# Predicted effects of sequence changes in a nanobody against a GST N-terminal domain-containing protein

The surface covered by the binder combines greasy patches with a charged edge. On the target, a GST N-terminal domain-containing protein, loop residues T16 and F17 lie beside V18 at the start of a helix. L120 and T123 come from another helix, and L173 and F176 lead into the loop G177, P178, M179 and H180. E215 adds negative charge at the margin. Every structure and every outcome described here was computed by a model; none was measured.

Target sequence: MTTSQGKLKLWTAKNTFVNPSRLRLMMLEKGILDQYEEVYIDMIEKGDQKSWRHTKRNPWGETPSLELPDGSILSETTAIARYMDSMHEGRKFMGESVLEQALDQQWDQRIWHQALGPELELTYNPRWGEHCRKEALATAAMLDRHLSDGRKWVLDGEEPTFCDTTLCVAIYLGKFGPMHTDLALRFEYLDKYWQRWQGRDSFKRNYADGGELEELAYLKNVQ

The binder is a nanobody, a single antibody domain that contacts its target mainly through three loops, CDR1 to CDR3. Residues are numbered sequentially along each chain, not by an antibody scheme.

Starting binder sequence: QVQLVESGGGLVQAGGSLRLSCGASGTTVSKLIMGWYRQASGKQRELVASILLGGSTIYADSVKGRFTISRDNAKNTVYLQMNSLKPEDTAVYYCKAWEVVDYGFLFYWGQGTQVTVSS

This is the structural model for those sequences.
């Protein structure tokens, strides 16, 4: 996988960024985080933050981005996740069968576009904010109903799949982000789902590990 | 480096008023979502009010109608006007800022300022 000379570089960001967190949760669930060298955007910004922030999309695009063995860059969170899921042995986090992979992708895209995306859009477009909030809450209600049949995860397995990382960060953003949507507090099964995430080592490490100590103190103060 | 500094706290009688200020340095408040939190002794920190980039405001139910958040871009400062103060408003008040970046956020806290409302 990685060469004996070094680990592949993963350009990433703090756990308050949704796509880095989705990927990092998967990497922690698969036990592969230590197979990669994480290079944080905030470390680069501390060195020359104003100039880097002005040009950040040009040098290596959005985060996360993976430097491949030939030096080329693989971007897009789901594409990186698929690459990593295929390159490491063990459980396929994005689904074992063709059907499971399709269902995981369906739910990942649904949650992204109908819950996470609207939450992110609220800050940027205040005139559309009420619509975005209603859309996110309607999607949360649907997810709550979906989770009400005794299932642990969106696909009804014993373990989370990639779409569950997207739902996890959507709930996180609603609780701790600037828009104060708090998707889980209104919905019994979604709240139980959130509590289930909090008991996992991947969740604890993503939100407490990786140089995010200030983020941990924040979580203690606002939870 | 972004820094937030609160001021304006103190001791006040029930029914009185205070105005808290949060001055920012290292950035402009016009680029930030800003909010006020409070933490009473032995309790969790809670949202009091926030002001979004477009000027829309959000208030906790316990302070609606009594508190007003506002932003003065010329002074690079956010205010919390607190009227009709009650003993249960006694807390350390914290300014918080969010900078929304590429499907995520950075955040910053102030040091806090004590507000004590005597009966």
């Amino acid at each position: 996988m990685t060469t004996s000379q070094g680990k592949l570089k993963l350009w990433t960001a703090k756990n308050t960024f949704v796509n880095p967190s989705r990927l990092r949760l998967m990497m922690l669930e698969k036990g592969i985080l230590d197979q990669y060298e994480e290079v944080y955007i905030d470390m680069i910004e501390k060195g020359d933050q104003k100039s880097w922030r002005h040009t950040k999309r040009n040098p290596w695009g959005e985060t996360p981005s993976l430097e491949l063995p030939d030096g080329s860059i693989l971007s897009e969170t789901t594409a990186i996740a698929r690459y990593m899921d295929s390159m490491h042995e063990g459980r396929k986090f994005m689904g074992e069968s063709v059907l499971e992979q399709a269902l995981d992708q369906q739910w990942d895209q649904r949650i992204w576009h109908q819950a996470l995306g609207p939450e992110l859009e609220l800050t940027y477009n205040p005139r559309w904010g009420e619509h975005c909030r209603k859309e996110a809450l309607a999607t949360a209600a649907m997810l709550d109903r979906h989770l009400s049949d005794g299932r642990k995860w969106v696909l009804d397995g014993e373990e989370p799949t990639f779409c569950d990382t997207t739902l996890c960060v959507a709930i996180y953003l609603g609780k701790f982000g600037p828009m104060h949507t708090d998707l889980a507090l209104r919905f019994e099964y979604l709240d139980k789902y959130w509590q289930r995430w909090q008991g996992r080592d991947s969740f604890k490490r993503n939100y407490a590990d990786g140089g995010e100590l200030e983020e941990l103190a924040y979580l203690k103060n606002v939870q | 480096q972004v820094q937030l500094v609160e001021s304006g706290g103190g001791l006040v009688q029930a029914g009185g008023s205070l105005r808290l200020s949060c001055g920012a340095s290292g950035t402009t408040v016009s680029k930030l979502i800003m909010g006020w939190y409070r933490q009473a002794s032995g309790k969790q920190r809670e949202l009091v009010a926030s002001i979004l980039l477009g000027g829309s405001t959000i208030y906790a139910d316990s302070v609606k109608g009594r508190f007003t958040i506002s932003r003065d871009n010329a002074k690079n400062t956010v205010y919390l006007q607190m009227n009709s103060l009650k003993p249960e408003d006694t807390a350390v008040y914290y300014c918080k800022a969010w900078e929304v970046v590429d499907y995520g956020f950075l955040f910053y806290w102030g040091q806090g300022t004590q507000v004590t409302v005597s009966s």

In the starting model, the binder's CDR3 did most of the work. Its F105 sat among T16, L173, F176, G177 and P178 of the target, and its backbone paired with that of T16. Y103 paired with the backbone of V18 and lay against L120, V101 and L106 touched F17, and W98 covered G177, P178 and H180. Outside CDR3, I33 met P178, L52 met M179, and S50 hydrogen-bonded to H180. Each round below was compared with the working design, meaning the best version up to that point.

## 1. Positions 56 and 99

The changes were S to E at position 56, in CDR2, and E to D at position 99, in CDR3. Computed against the working design, the pair was flat for binding, and the starting sequence was kept. S56 had only grazed the target's P126, and E56 did little more, adding a light touch on R127. E99 had no steady partner, while D99 rested against I44. Since D keeps the negative charge of E, a small effect at position 99 would be unsurprising.

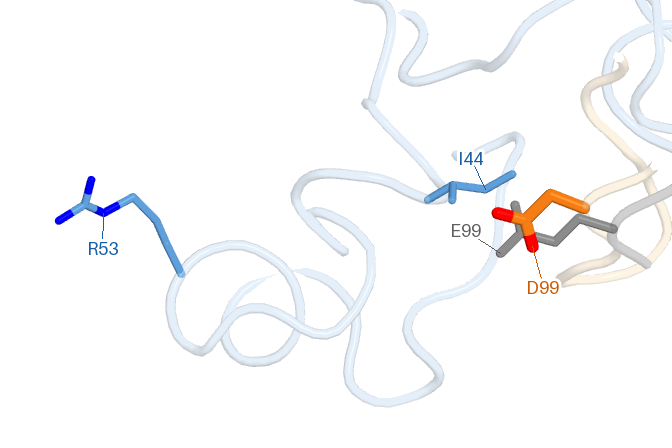
Close-up of E to D at position 99 near target residues I44 and R53, with the old side chain gray, the new one orange and the target's residues blue. Throughout, dashed lines are the polar contacts of just the one model drawn; the text follows the consensus of the predictions, so the two can differ.

## 2. Positions 101 and 103

Two CDR3 residues changed: V to L at position 101 and Y to M at position 103. Binding strength for this variant was predicted to be higher than for the working design, so both changes were carried forward. V101 had touched only F17 of the target; L101 reached F17, M43 and I44, and its backbone hydrogen-bonded to Y124. M103 kept the backbone pairing with V18 but exchanged contact with L120 for contact with V18 and W112. L106 lost its contact with F17. The likely gain was broader hydrophobic contact, though the two changes were not separated.

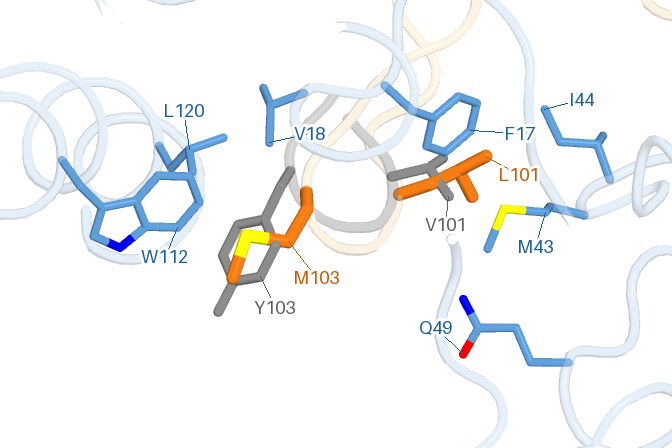
Close-up of Y to M at position 103 and V to L at position 101, with target residues F17, V18, M43, I44, Q49, W112 and L120.

## 3. Positions 56 and 107

Next came S to E at position 56, in CDR2, with F to Y at position 107, late in CDR3. Together they were predicted to improve binding, and both entered the working design. The contacts do not explain why. Neither S56 nor E56 held a steady target contact, and Y107 kept T16 and E212 while giving up the contacts F107 had made with G211 and E215. Tyrosine's polar hydroxyl may suit this acidic edge better than plain phenylalanine, but that is only an inference.

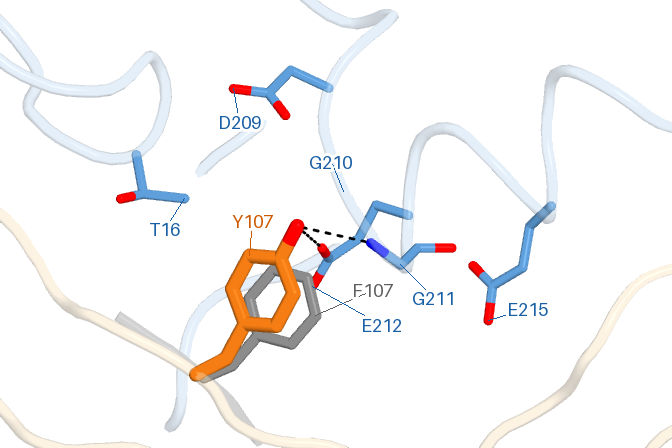
Close-up of F to Y at position 107, with target residues T16, D209, G210, G211, E212 and E215.

## 4. Positions 105 and 107

This round paired F to Y at position 105 with Y to H at position 107, both in CDR3. Computed against the working design, the result was flat for binding, and neither change was kept. Y105 retained the backbone pairing with T16 and the packing against T16, L173, G177 and P178. It lost contact with Y172 and F176 side chains, but its own side chain hydrogen-bonded to the backbone of F176. H107 kept E212 and lost T16. An aromatic ring remained at position 105, which may be why so much of the contact survived.

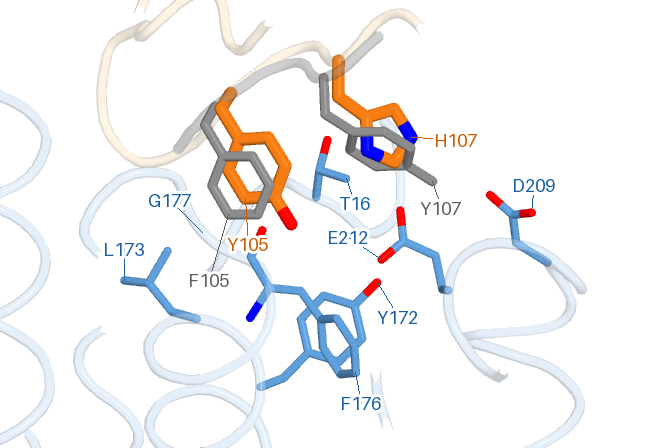
Close-up of F to Y at position 105 and Y to H at position 107, with target residues T16, Y172, L173, F176, G177, D209 and E212.

## 5. Positions 101 and 104

The changes were L to I at position 101 and G to Q at position 104, again in CDR3. Binding strength was predicted to be far lower than for the working design, which stayed as it was. Before the change, L101 packed against F17 and M43 of the target and its backbone bonded to Y124, while G104 made only light contact with T16, F17, L120 and Y124. The model gave no trustworthy placement for the variant, so its new contacts cannot be read. Glutamine is much bulkier than glycine, a possible reason for the loss.

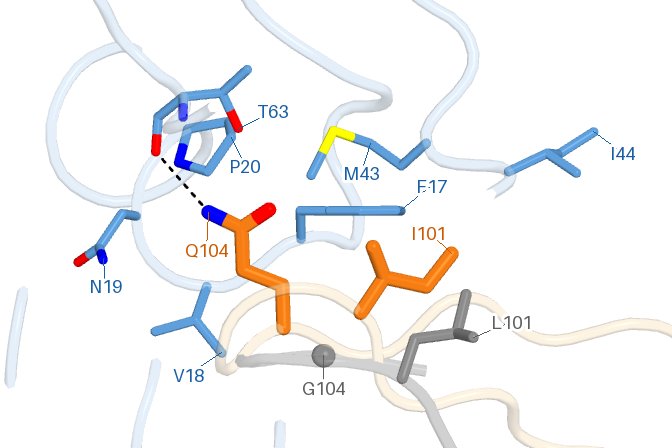
Close-up of G to Q at position 104 and L to I at position 101, with target residues F17, V18, N19, P20, M43, I44 and T63.

## 6. Positions 96 and 107

Consider K to Y at position 96, at the start of CDR3, joined by Y to S at position 107. The pair was predicted to worsen binding severely, and the working design was unchanged. K96 had formed a salt bridge with the target's E212, and Y107 had packed against T16 and the same E212. The variant's pose was too uncertain to interpret. Tyrosine carries no positive charge, so it could not have replaced that salt bridge, although the drop cannot be assigned to one change.

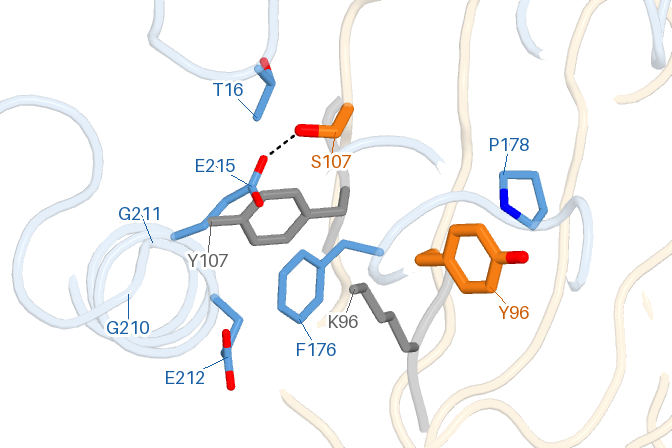
Close-up of Y to S at position 107 and K to Y at position 96, with target residues T16, F176, P178, G210, G211, E212 and E215.

## 7. Positions 104 and 106

Here G became E at position 104 and L became F at position 106, neighbors on either side of F105. Computed against the working design, the variant was strongly negative for binding, and it was set aside. E104's side chain hydrogen-bonded to the backbone of V18 and N19, and F106 left F17 and I44 for T16. The binder's pose shifted. K96 found a salt bridge with E215, and F105 touched F17 and L120, but M103 lost its backbone pairing with V18, L101 lost F17, and W98 lost its bond to the backbone of F176. The new contacts apparently did not repay those losses.

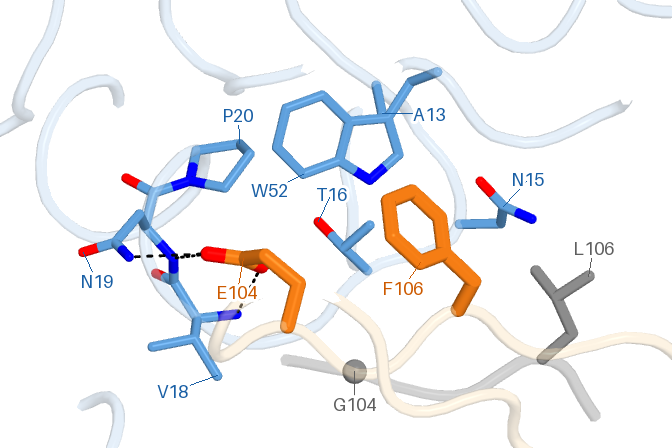
Close-up of G to E at position 104 and L to F at position 106, with target residues A13, N15, T16, V18, N19, P20 and W52.

## 8. Positions 50 and 106

The changes were S to H at position 50, in CDR2, and L to T at position 106, in CDR3. Binding strength was predicted to be far lower than for the working design, which was retained. S50 had bonded to and packed against H180 of the target; H50 turned to P178 instead. T106 kept I44 and gained a hydrogen bond to K14 but lost F17. Elsewhere, W98 lost H180 and F105 lost P178. Threonine is smaller and more polar than leucine, so it probably filled the greasy spot near F17 less well.

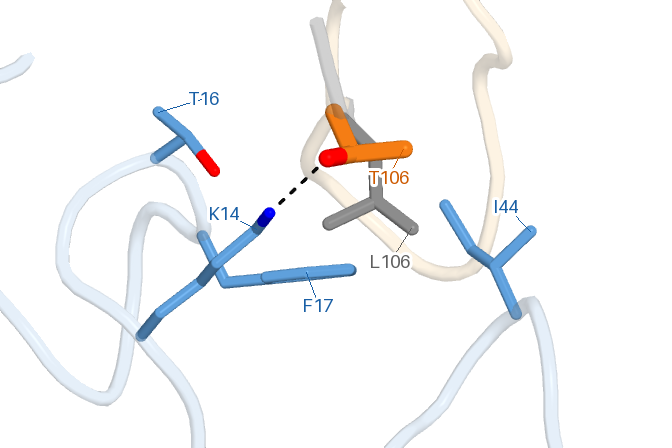
Close-up of L to T at position 106, with target residues K14, T16, F17 and I44.

## 9. Positions 58 and 104

I to F at position 58, in CDR2, was combined with G to N at position 104. This combination was predicted to worsen binding by a wide margin, and it was not adopted. Both I58 and F58 only brushed M179 and H180 of the target. N104, by contrast, packed against F17 and its side chain bonded to the backbone of V18. The pose shifted, and the backbone pairings of M103 with V18 and F105 with T16 disappeared. A side chain where glycine had none may have crowded this stretch.

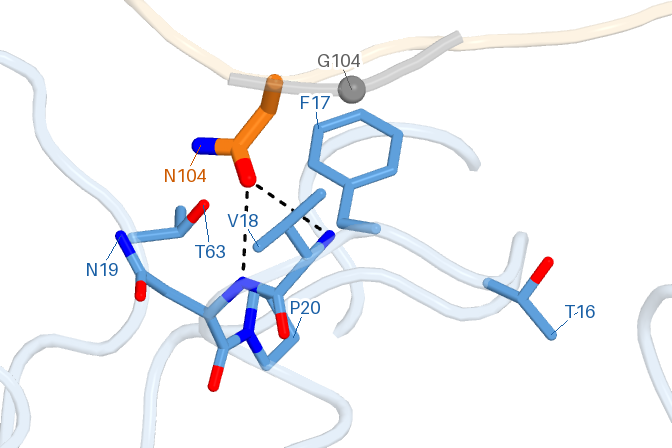
Close-up of G to N at position 104, with target residues T16, F17, V18, N19, P20 and T63.

## 10. Positions 33 and 99

The changes were I to V at position 33, in CDR1, and E to L at position 99, in CDR3. Computed against the working design, the pair was positive for binding, and both were carried forward. V33 still packed against P178 of the target, and L99 touched I44 as lightly as E99 had. The one listed gain lay elsewhere: E56, already present, now formed a salt bridge with R133. Replacing a charge with a greasy side chain beside I44 may have helped, but the direct contacts hardly changed and the pair was not separated.

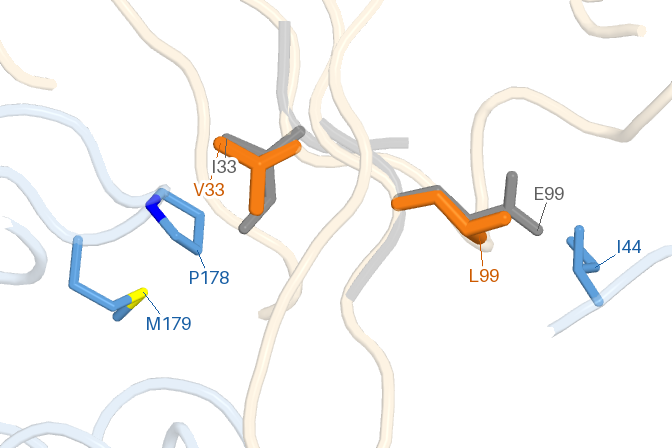
Close-up of I to V at position 33 and E to L at position 99, with target residues I44, P178 and M179.

## 11. Positions 103 and 104

Arginine was placed at two adjacent CDR3 positions: M to R at 103 and G to R at 104. Binding strength was predicted to be far lower than for the working design, which stood. M103 had packed against W112 and L120 of the target, with backbone bonds to V18 and Y124; R103 kept only the one to Y124. R104 made nothing beyond light contacts. The pose shifted, F105 lost its backbone pairing with T16, and L101 lost F17. Two bulky, charged side chains were probably a poor match for this largely hydrophobic area.

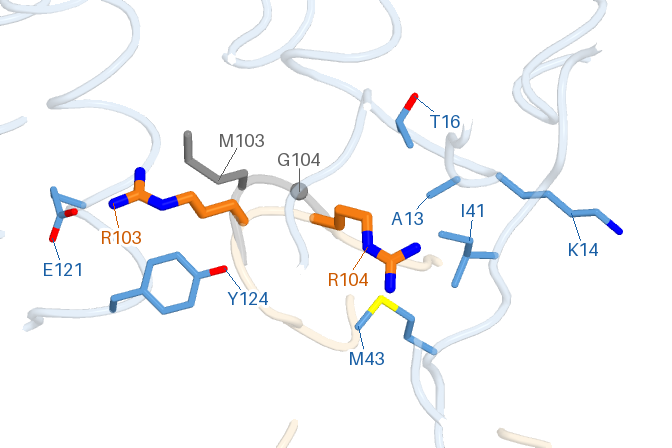
Close-up of M to R at position 103 and G to R at position 104, with target residues A13, K14, T16, I41, M43, E121 and Y124.

## 12. Positions 102 and 103

Consider D to K at position 102 with M to V at position 103, both in CDR3. The two were predicted to worsen binding plainly, and the working design did not change. D102 had only grazed F17 and Y124 of the target, and K102 only grazed L120 and Y124. V103 kept the backbone pairing with V18 but lost W112, L120 and the backbone bond to Y124. Valine is shorter than methionine, which may account for the lost packing. Framework residue Q44 also lost Y218.

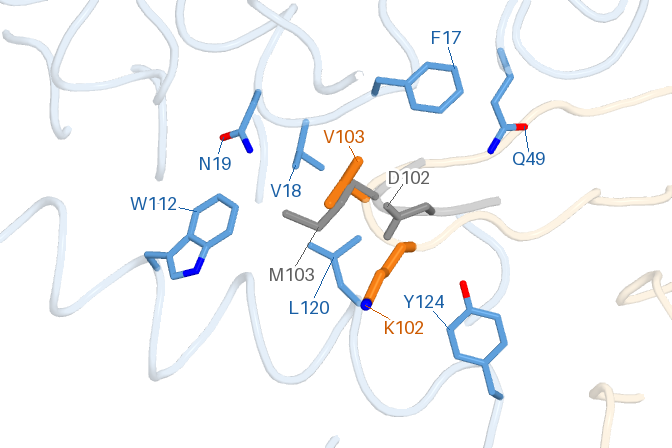
Close-up of M to V at position 103 and D to K at position 102, with target residues F17, V18, N19, Q49, W112, L120 and Y124.

## 13. Positions 102 and 105

This round joined D to N at position 102 with F to K at position 105. Computed against the working design, it was strongly negative for binding, and neither change was kept. D102 had touched the target only lightly, whereas F105 had paired with the backbone of T16 and packed against T16, L173, G177 and P178. No reliable pose emerged for the variant. Lysine is charged and lacks an aromatic ring, so it was probably ill suited to the pocket F105 had filled.

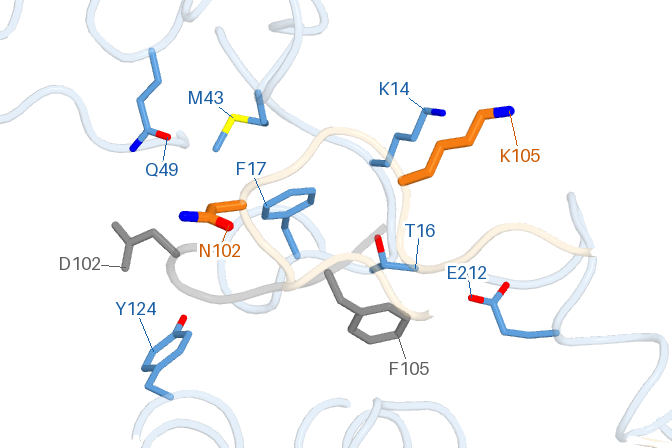
Close-up of F to K at position 105 and D to N at position 102, with the variant laid onto the earlier design's pose, and target residues K14, T16, F17, M43, Q49, Y124 and E212.

## 14. Positions 101 and 102

The changes were L to V at position 101 and D to G at position 102. Binding strength was predicted to be level with the working design, which was kept. V101 still packed against F17 of the target and added I44. L101's backbone bond to Y124 was lost, but G102's backbone made one to the same residue. L52 lost M179 and V100 lost P178. Valine is hydrophobic like leucine, which may have helped preserve the contact with F17.

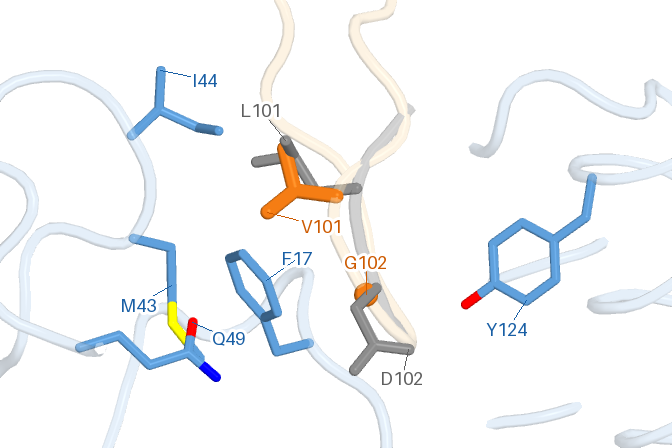
Close-up of L to V at position 101 and D to G at position 102, with target residues F17, M43, I44, Q49 and Y124.

## The final design

The best design overall was the version reached in round 10. It differed from the start by I to V at 33, S to E at 56, E to L at 99, V to L at 101, Y to M at 103 and F to Y at 107. It was predicted to bind far better than the starting sequence, with moderate confidence in the modelled interface.

Final binder sequence: QVQLVESGGGLVQAGGSLRLSCGASGTTVSKLVMGWYRQASGKQRELVASILLGGETIYADSVKGRFTISRDNAKNTVYLQMNSLKPEDTAVYYCKAWLVLDMGFLYYWGQGTQVTVSS

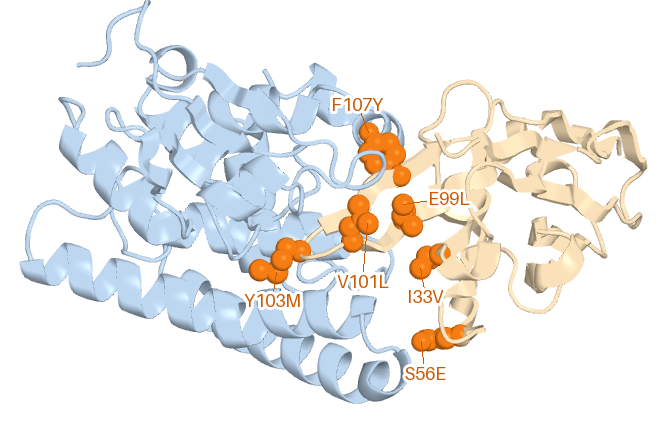
The whole final complex, with the target pale blue, the binder pale orange and the side chains that differ from the start shown as orange spheres.

## What this target wants from a binder

The predictions favored a CDR3 that keeps its backbone against T16 and V18 of the target while greasy side chains cover the surface around them. Position 105 called for an aromatic residue: F was kept and Y was tolerated, while K appeared in a variant predicted to be far worse. Position 101 suited a hydrophobic side chain facing F17, with L and V about equal in the last comparison. At position 103, M was favored for its reach to W112 and L120; V and R both appeared in weaker variants. L at 106, near F17 and I44, was also worth keeping, since the variants with F or T there fell far behind, though always with a second change.

Position 104 was best left as glycine. Q, E, N and R each appeared in a variant predicted to be far worse, and although every one had a partner change, the pattern was consistent.

At the edges, charge and polarity mattered more. K96 faced the acidic residues E212 and E215, so a positive charge was the sensible choice there. Y107 packed against T16 and hydrogen-bonded to E212 in the final model; H was tolerated, while S appeared only in a failed pair. E56 could reach R133, though its own contribution was never isolated. Near P178 and H180, the predictions favored a small hydrophobic residue at 33, the small polar S50, and W98, which was never varied.

The main things to avoid were bulk at position 104, charge in place of the greasy residues at 103 and 105, and loss of the positive charge at 96. Because changes were always made in pairs, these remain predicted preferences, best checked one position at a time.